# Reviewing a nanobody against a DUF3253 domain-containing protein

An arginine projecting from a helix marked the binding site on this target, a DUF3253 domain-containing protein from leotiomyceta. All structures and binding effects described here came from computational prediction, not experiment.

Target sequence: MPLTDPQRPIVLAHTQRLLSTRDYPKTICPSEVARAFSAAELQMLNARSWRDAMEHVREVLWELREEGKVEILQRGEVLGDDVGLGDVRGPIRVRGKKED

Starting nanobody: QVQLQESGGGLVQPGGSLRLSCSASGSISGINMVGWYRQALGKQRELVANIYAGDVTLYIDSVKGRFTISRDNAKNMVYLQMNSLKPEDTAVYFCNAFIVLSSSTLKAYDYWGQGTQVTVSS

Computed backbone of the complex, before any changes:
Amino acid sequence: MPLTDPQRPIVLAHTQRLLSTRDYPKTICPSEVARAFSAAELQMLNARSWRDAMEHVREVLWELREEGKVEILQRGEVLGDDVGLGDVRGPIRVRGKKED
Amino acid sequence: QVQLQESGGGLVQPGGSLRLSCSASGSISGINMVGWYRQALGKQRELVANIYAGDVTLYIDSVKGRFTISRDNAKNMVYLQMNSLKPEDTAVYFCNAFIVLSSSTLKAYDYWGQGTQVTVSS
């Protein structure tokens, strides 16, 4: 289910908050974001558990990558720009871009 | 540096009302979420109400219909109107603001107030 306009700010805020706790080149796991949602936030996301919210988190992460704000990694390597959300298999890590 | 200061707490009888205020000092330019958390004695801090970007509001079930969160961006103020207060609302209430200063680098800061005590007792 795509993120709705009311849902996106909730997911974005938690994603950005967690990313801000890690200095480059440290990464986060998307599940850390999903586990941060309160019960009331999960209800707004139509998620029965943090696992159901993982789809929403991954959508925001790919949006942030498209905007040039994060890098998505697998096994220590930054995913190529041609790898979309529907193409990725297995665990990923995410980090903010290096500050200039 | 932004500092948050809560006010408006106190002792009130069940069924009473209080209005909490949170003032922000210092320079701020972007707010991803701002709201109120509470911590009862011996318990973990819990969300009460938040305002996210686009003025999306959220309340936990136990306060829905009784509490109203609002903000005045021009004055850098956040409010929590608490009506029909119950003994289980007794807690220290904290203002929280998460602010993204740079959209390009996601530079952001998470600010907390010192808390204001709300006690609902007959």

Residues are numbered sequentially along each chain, without an antibody numbering scheme. That arginine, Arg17, initially met the binder's Asn96, Phe98 and Asp110. Each trial mutated the baseline, the best design so far, which changed only where stated.

## Trial 1: V56F, V100N, S103E, S104W

The binder's Val56 rested on target Pro6 and Val100 on Gln16, while Ser103 and Ser104 grazed Lys69. Predicted affinity fell. Phe56 still met Pro6, but Asn100 only brushed Gln16, Glu103 found no lasting partner and Trp104 remained peripheral. Looser packing at position 100 may have contributed.

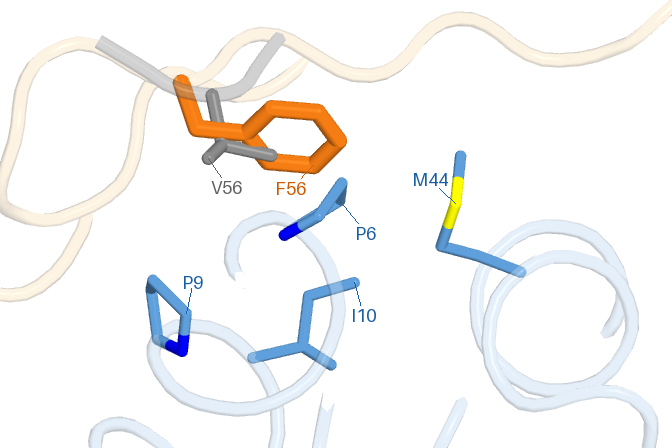
V56F near target Pro6, Pro9, Ile10 and Met44, with the old side chain gray, the new one orange and target residues blue. The close-ups each come from a single predicted structure, whose polar contacts are dashed; a bond that most other predictions lack is treated as absent in the text.

## Trial 2: T105S

Thr105 in CDR3 lay against the target's Glu99. Predicted affinity held steady. Serine, a methyl group smaller, scarcely reached the glutamate, suggesting that this packing mattered little.

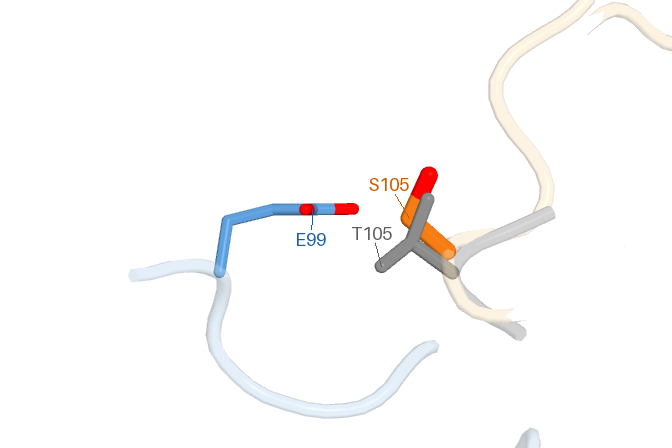
T105S beside target Glu99.

## Trial 3: S102R

Ser102 in CDR3 had no consistent partner on the target. Arginine left predicted binding essentially unchanged. It found no partner either, and a new contact between binder Asn32 and target Ala13 brought no evident benefit.

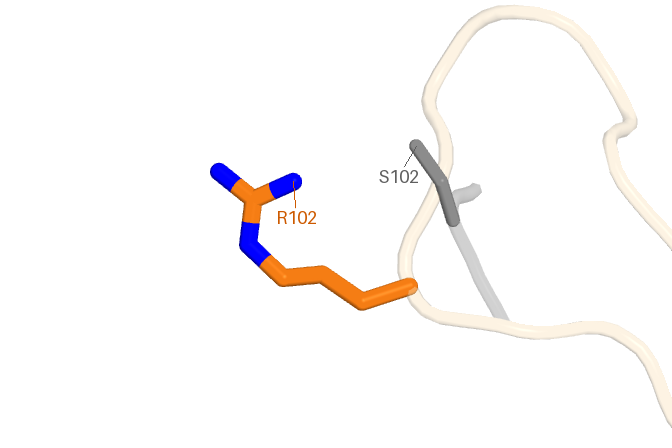
S102R, with no target residue near enough to draw.

## Trial 4: Y59H

Tyr59 in CDR2 skimmed the target's Ala40. The mutation made little difference to predicted affinity. Histidine was equally marginal, as might be expected at the interface's edge, and binder Asn32 again reached Ala13.

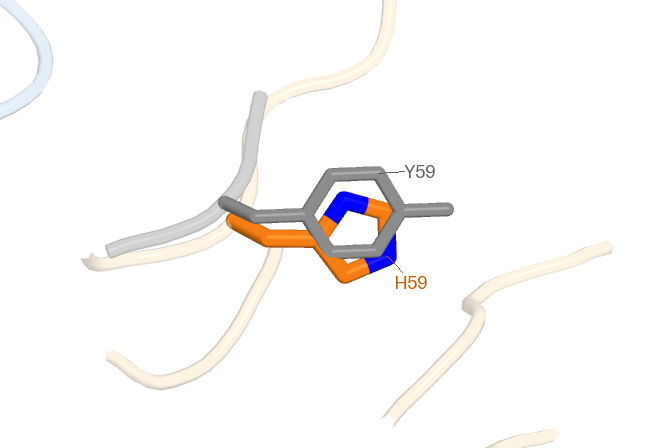
Y59H, with no target residue within drawing range.

## Trial 5: Y52F

Tyr52 in CDR2 covered the target's Pro9, Ile10 and Glu41 and hydrogen-bonded to that glutamate. Predicted affinity fell sharply. Phenylalanine kept the packing and added Ala13, but lacked the hydroxyl. The hydrogen bond therefore seemed to matter more than extra nonpolar contact.

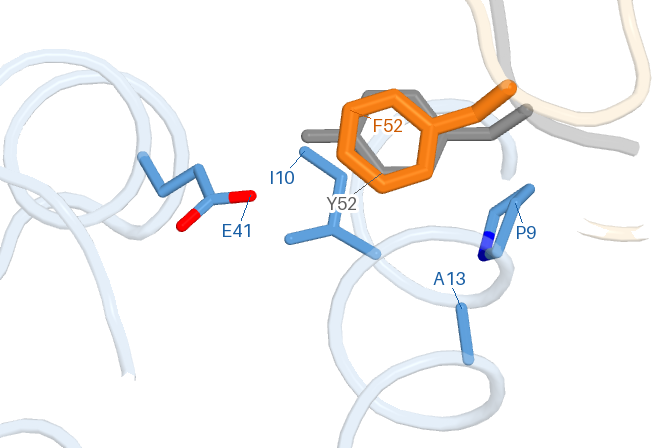
Y52F among target Pro9, Ile10, Ala13 and Glu41.

## Trial 6: N32V, S102R, T105S, L106V

The binder's Asn32 hydrogen-bonded to target Gln16, Ser102 was unengaged, Thr105 touched Glu99 and Leu106 leaned on Leu19. The combination was predicted to boost binding and became the baseline.

Val32 settled on Ala13. Arg102 formed a salt bridge, and Ser105 a hydrogen bond, with Glu99. Val106 kept Leu19 and bonded to Gln16 through its backbone. Other contacts shifted, including loss of the bond from binder Asn96 to Arg17. Since S102R and T105S had each been neutral alone, the valines or cooperation among the mutations probably explained the gain.

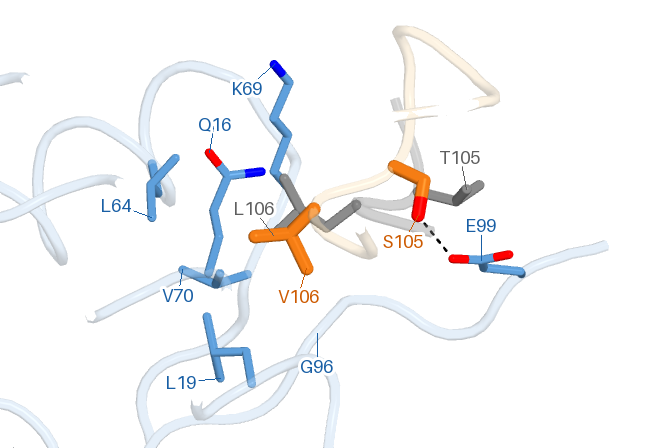
L106V and T105S with target Gln16, Leu19, Leu64, Lys69 and Glu99.

## Trial 7: K107D

Lys107 in CDR3 touched the target's Ser20, hydrogen-bonded to the Arg22 backbone and formed a salt bridge with Asp23. The charge reversal was predicted to diminish binding. Aspartate lost those contacts and sat near Glu99, where like charges probably repelled.

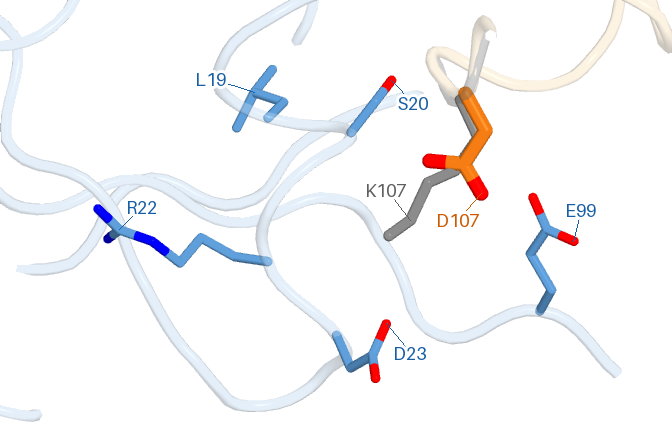
K107D with target Leu19, Ser20, Arg22, Asp23 and Glu99.

## Trial 8: R102Q

The binder's Arg102 was paired with target Glu99. Predicted affinity stayed about level. Glutamine made no lasting contact, so the salt bridge appeared dispensable, although arginine remained in the baseline.

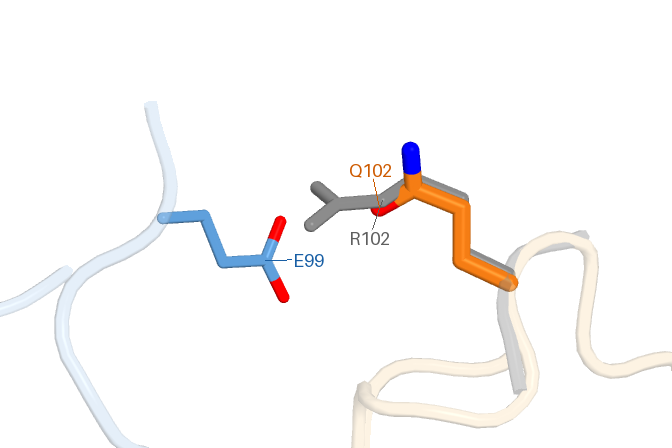
R102Q near target Glu99.

## Trial 9: Y52E, V106D, K107W, D110P

On the binder, Tyr52 bonded to target Glu41, Val106 met Gln16 and Leu19, Lys107 engaged Ser20, Arg22 and Asp23, and Asp110 paired with Arg17. Predicted affinity dropped steeply, and the complex could not be modelled reliably. Acids facing Glu41 and the nonpolar Leu19 were plausible liabilities, though no mutation was isolated.

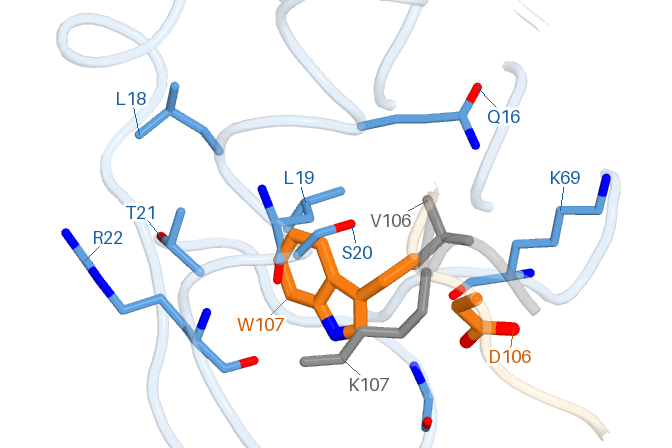
K107W and V106D laid onto the earlier design's pose, near target Gln16, Leu19, Ser20, Arg22 and Lys69.

## Trial 10: Y52H, A53M, F98Y, A108T

The binder's Tyr52 and Ala53 shared target Pro9, Phe98 lay along Gln16 and Arg17, and the Ala108 backbone bonded to Ser20. This set was predicted to diminish binding greatly. Its placement was too uncertain to read contacts from, but losing tyrosine's bond to Glu41 or crowding the helix could have contributed.

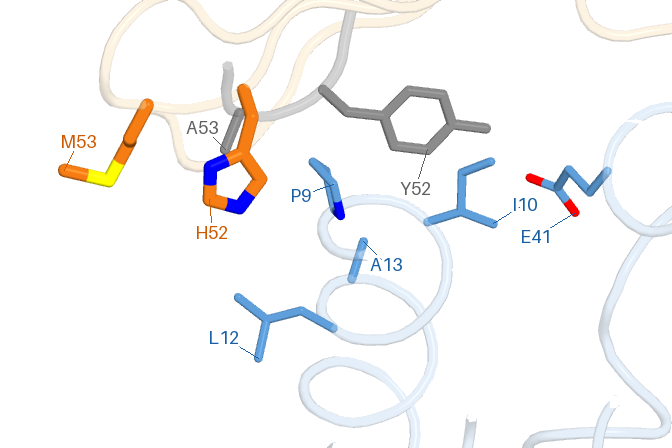
Y52H and A53M with target Pro9, Ile10, Leu12, Ala13 and Glu41.

## Trial 11: G30S

Gly30 in CDR1 made no regular contact with the target. Predicted affinity rose, and serine was carried into the baseline. Ser30 did not engage the target either, but binder Phe98 traded Gln16 for Ala13 and His14, and Tyr52 regained its packing against Glu41. Minor contacts from Val56 and Ser103 were lost. Replacing a flexible glycine may have steadied the loop, helping indirectly.

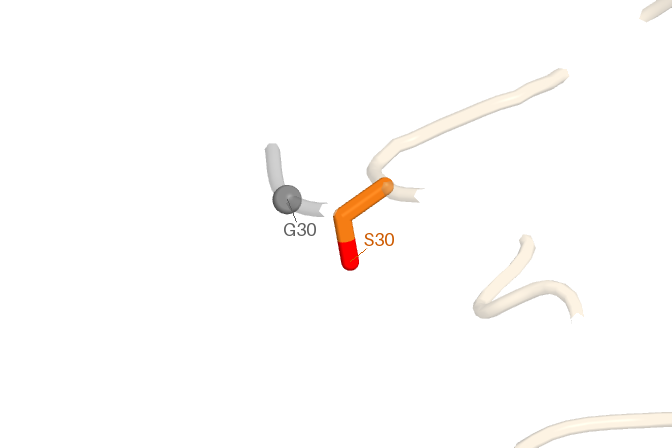
G30S, with no target residue close enough to show.

## Trial 12: L58Y, V106Q, Y109T, D110Y

The binder's Leu58 touched target Ala40, Glu41 and Met44, while Val106 nestled among Leu19, Leu64 and Lys69. Tyr109 met Ser20, and Asp110 met Arg17. Predicted affinity fell a long way, with no dependable binding arrangement. Polar glutamine among leucines was one possible cause, and a bulkier residue at 58 another.

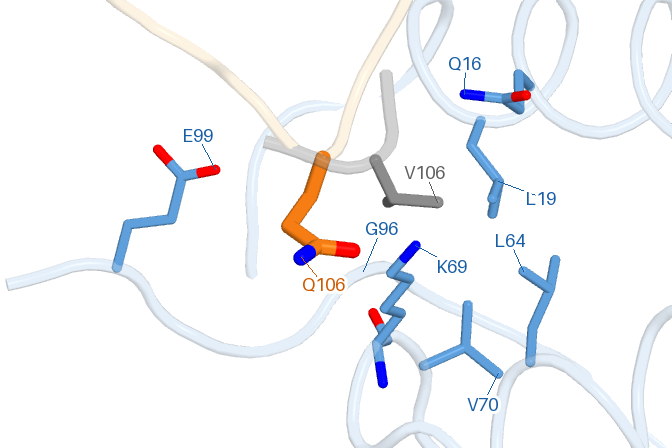
V106Q superimposed on the earlier design's pose, near target Gln16, Leu19, Leu64 and Lys69.

## Trial 13: Y52S, A53W, L58I, F98E

In CDR2, Tyr52 spanned target Pro9 to Ala13 and Glu41, Ala53 brushed Pro9, and Leu58 reached Met44. Phe98 in CDR3 covered Ala13, His14 and Arg17. The mutations were predicted to diminish binding severely, and docking became uncertain. Removing both aromatic rings probably stripped much of the cover from the helix.

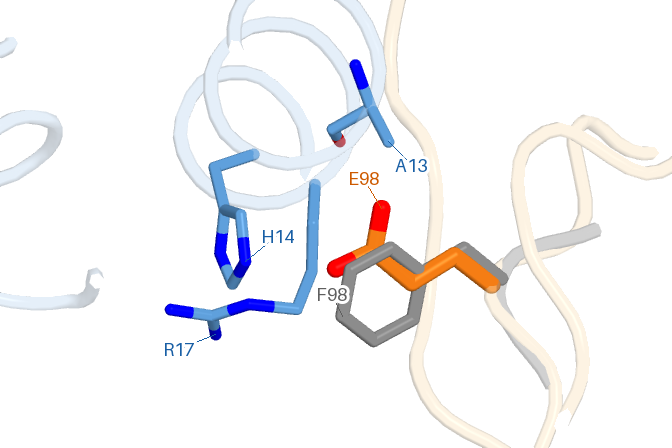
F98E placed on the earlier design's pose, beside target Ala13, His14 and Arg17.

## Trial 14: Y52W, S104D, S105R, D110F

The binder's Tyr52 bonded to target Glu41, Ser104 grazed Glu99, Ser105 bonded to it, and Asp110 touched Arg17. A large fall in predicted affinity followed, without a trustworthy model of the complex. Tryptophan lacked tyrosine's hydroxyl and Asp104 risked repelling Glu99, but their effects could not be separated from the others.

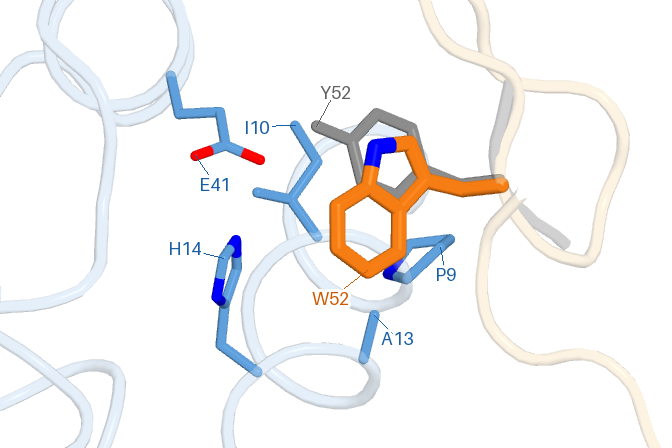
Y52W overlaid on the earlier design's pose, among target Pro9, Ile10, Ala13, His14 and Glu41.

## Trial 15: V106L

Val106 sat among the target's Leu19, Leu64 and Lys69, its backbone bonded to Gln16. Restoring leucine was predicted to diminish binding markedly. The backbone bond survived, but the side chain left that patch for Gln16, and binder Phe98 lost Ala13 and His14. The shorter valine apparently fitted better, supporting a role for it in trial 6.

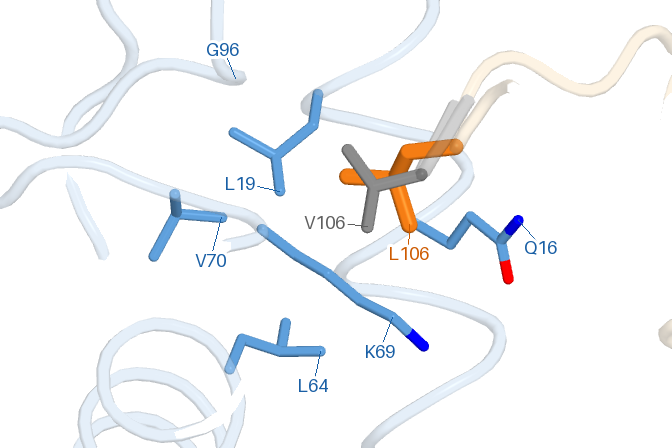
V106L with target Gln16, Leu19, Leu64, Lys69, Val70 and Gly96.

## Trial 16: L101R

Leu101 in CDR3 had no persistent target contact. With arginine, predicted affinity plunged. Arg101 was also unengaged, so direct contacts did not explain the result. Binder Phe98 slipped off Ala13 and His14, hinting at a shifted loop, and salt bridges regained by Lys107 and Asp110 did not compensate.

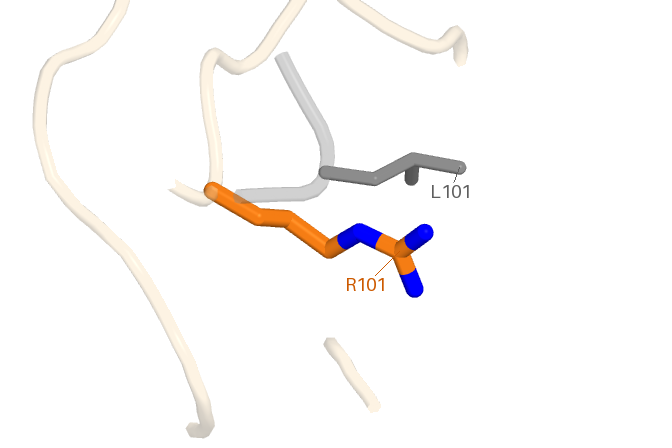
L101R, with no target residue near enough to appear.

## Trial 17: V32Y

Val32 in CDR1 rested against the target's Ala13. Predicted affinity fell substantially. Tyrosine spread across Leu12, Ala13 and Gln16, while binder Tyr52 and Phe98 both lost Ala13, and Phe98 also lost His14. The large ring probably displaced its neighbours from the helix.

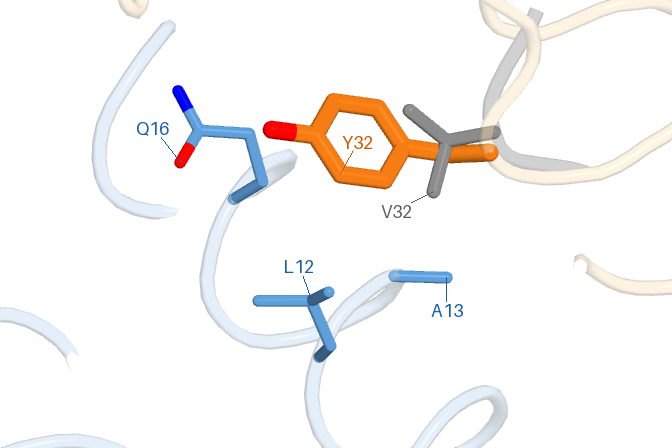
V32Y against target Leu12, Ala13 and Gln16.

## The final design and what this target wants

The best design came from trial 11 and carried G30S, N32V, S102R, T105S and L106V. Its interface was modelled with confidence, and its predicted affinity was far above that of the starting nanobody.

Final sequence: QVQLQESGGGLVQPGGSLRLSCSASGSISSIVMVGWYRQALGKQRELVANIYAGDVTLYIDSVKGRFTISRDNAKNMVYLQMNSLKPEDTAVYFCNAFIVLRSSSVKAYDYWGQGTQVTVSS

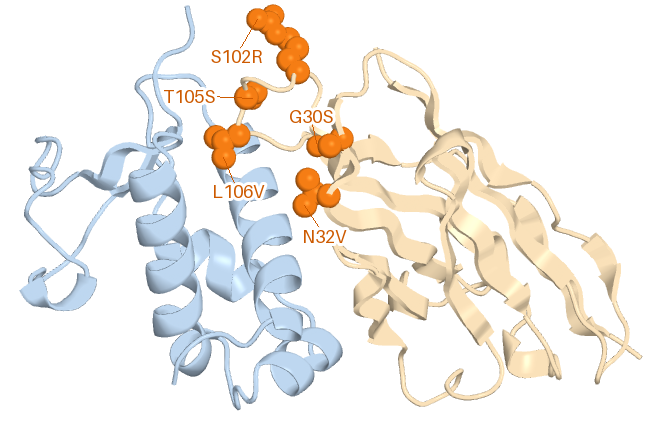
The final complex, with the target pale blue, the binder pale orange and side chains that differ from the start as orange spheres.

The predictions favored a close fit around the target's Ala13, with a compact valine at binder position 32 beside the rings of Tyr52 and Phe98. Position 52 needed tyrosine, apparently for its hydroxyl bond to Glu41. Valine suited position 106, against target Leu19, Leu64 and Lys69, and lysine was preferred to an acid at 107, near the Arg22 backbone. Binder Leu58, Ala108, Tyr109 and Asp110 also lined the interface, though neither they nor Phe98 were tested singly. Away from direct contact, serine was favored over glycine at 30, and leucine over arginine at 101. Positions 59, 102 and 105 tolerated the substitutions tried singly.

The predictions argued against added bulk at 32 or 106, removing the hydroxyl at 52, and placing an acid at 107 near target Glu99. Extra salt bridges were a poor guide to predicted affinity, which more closely followed how well the nonpolar side chains were seated along the helix.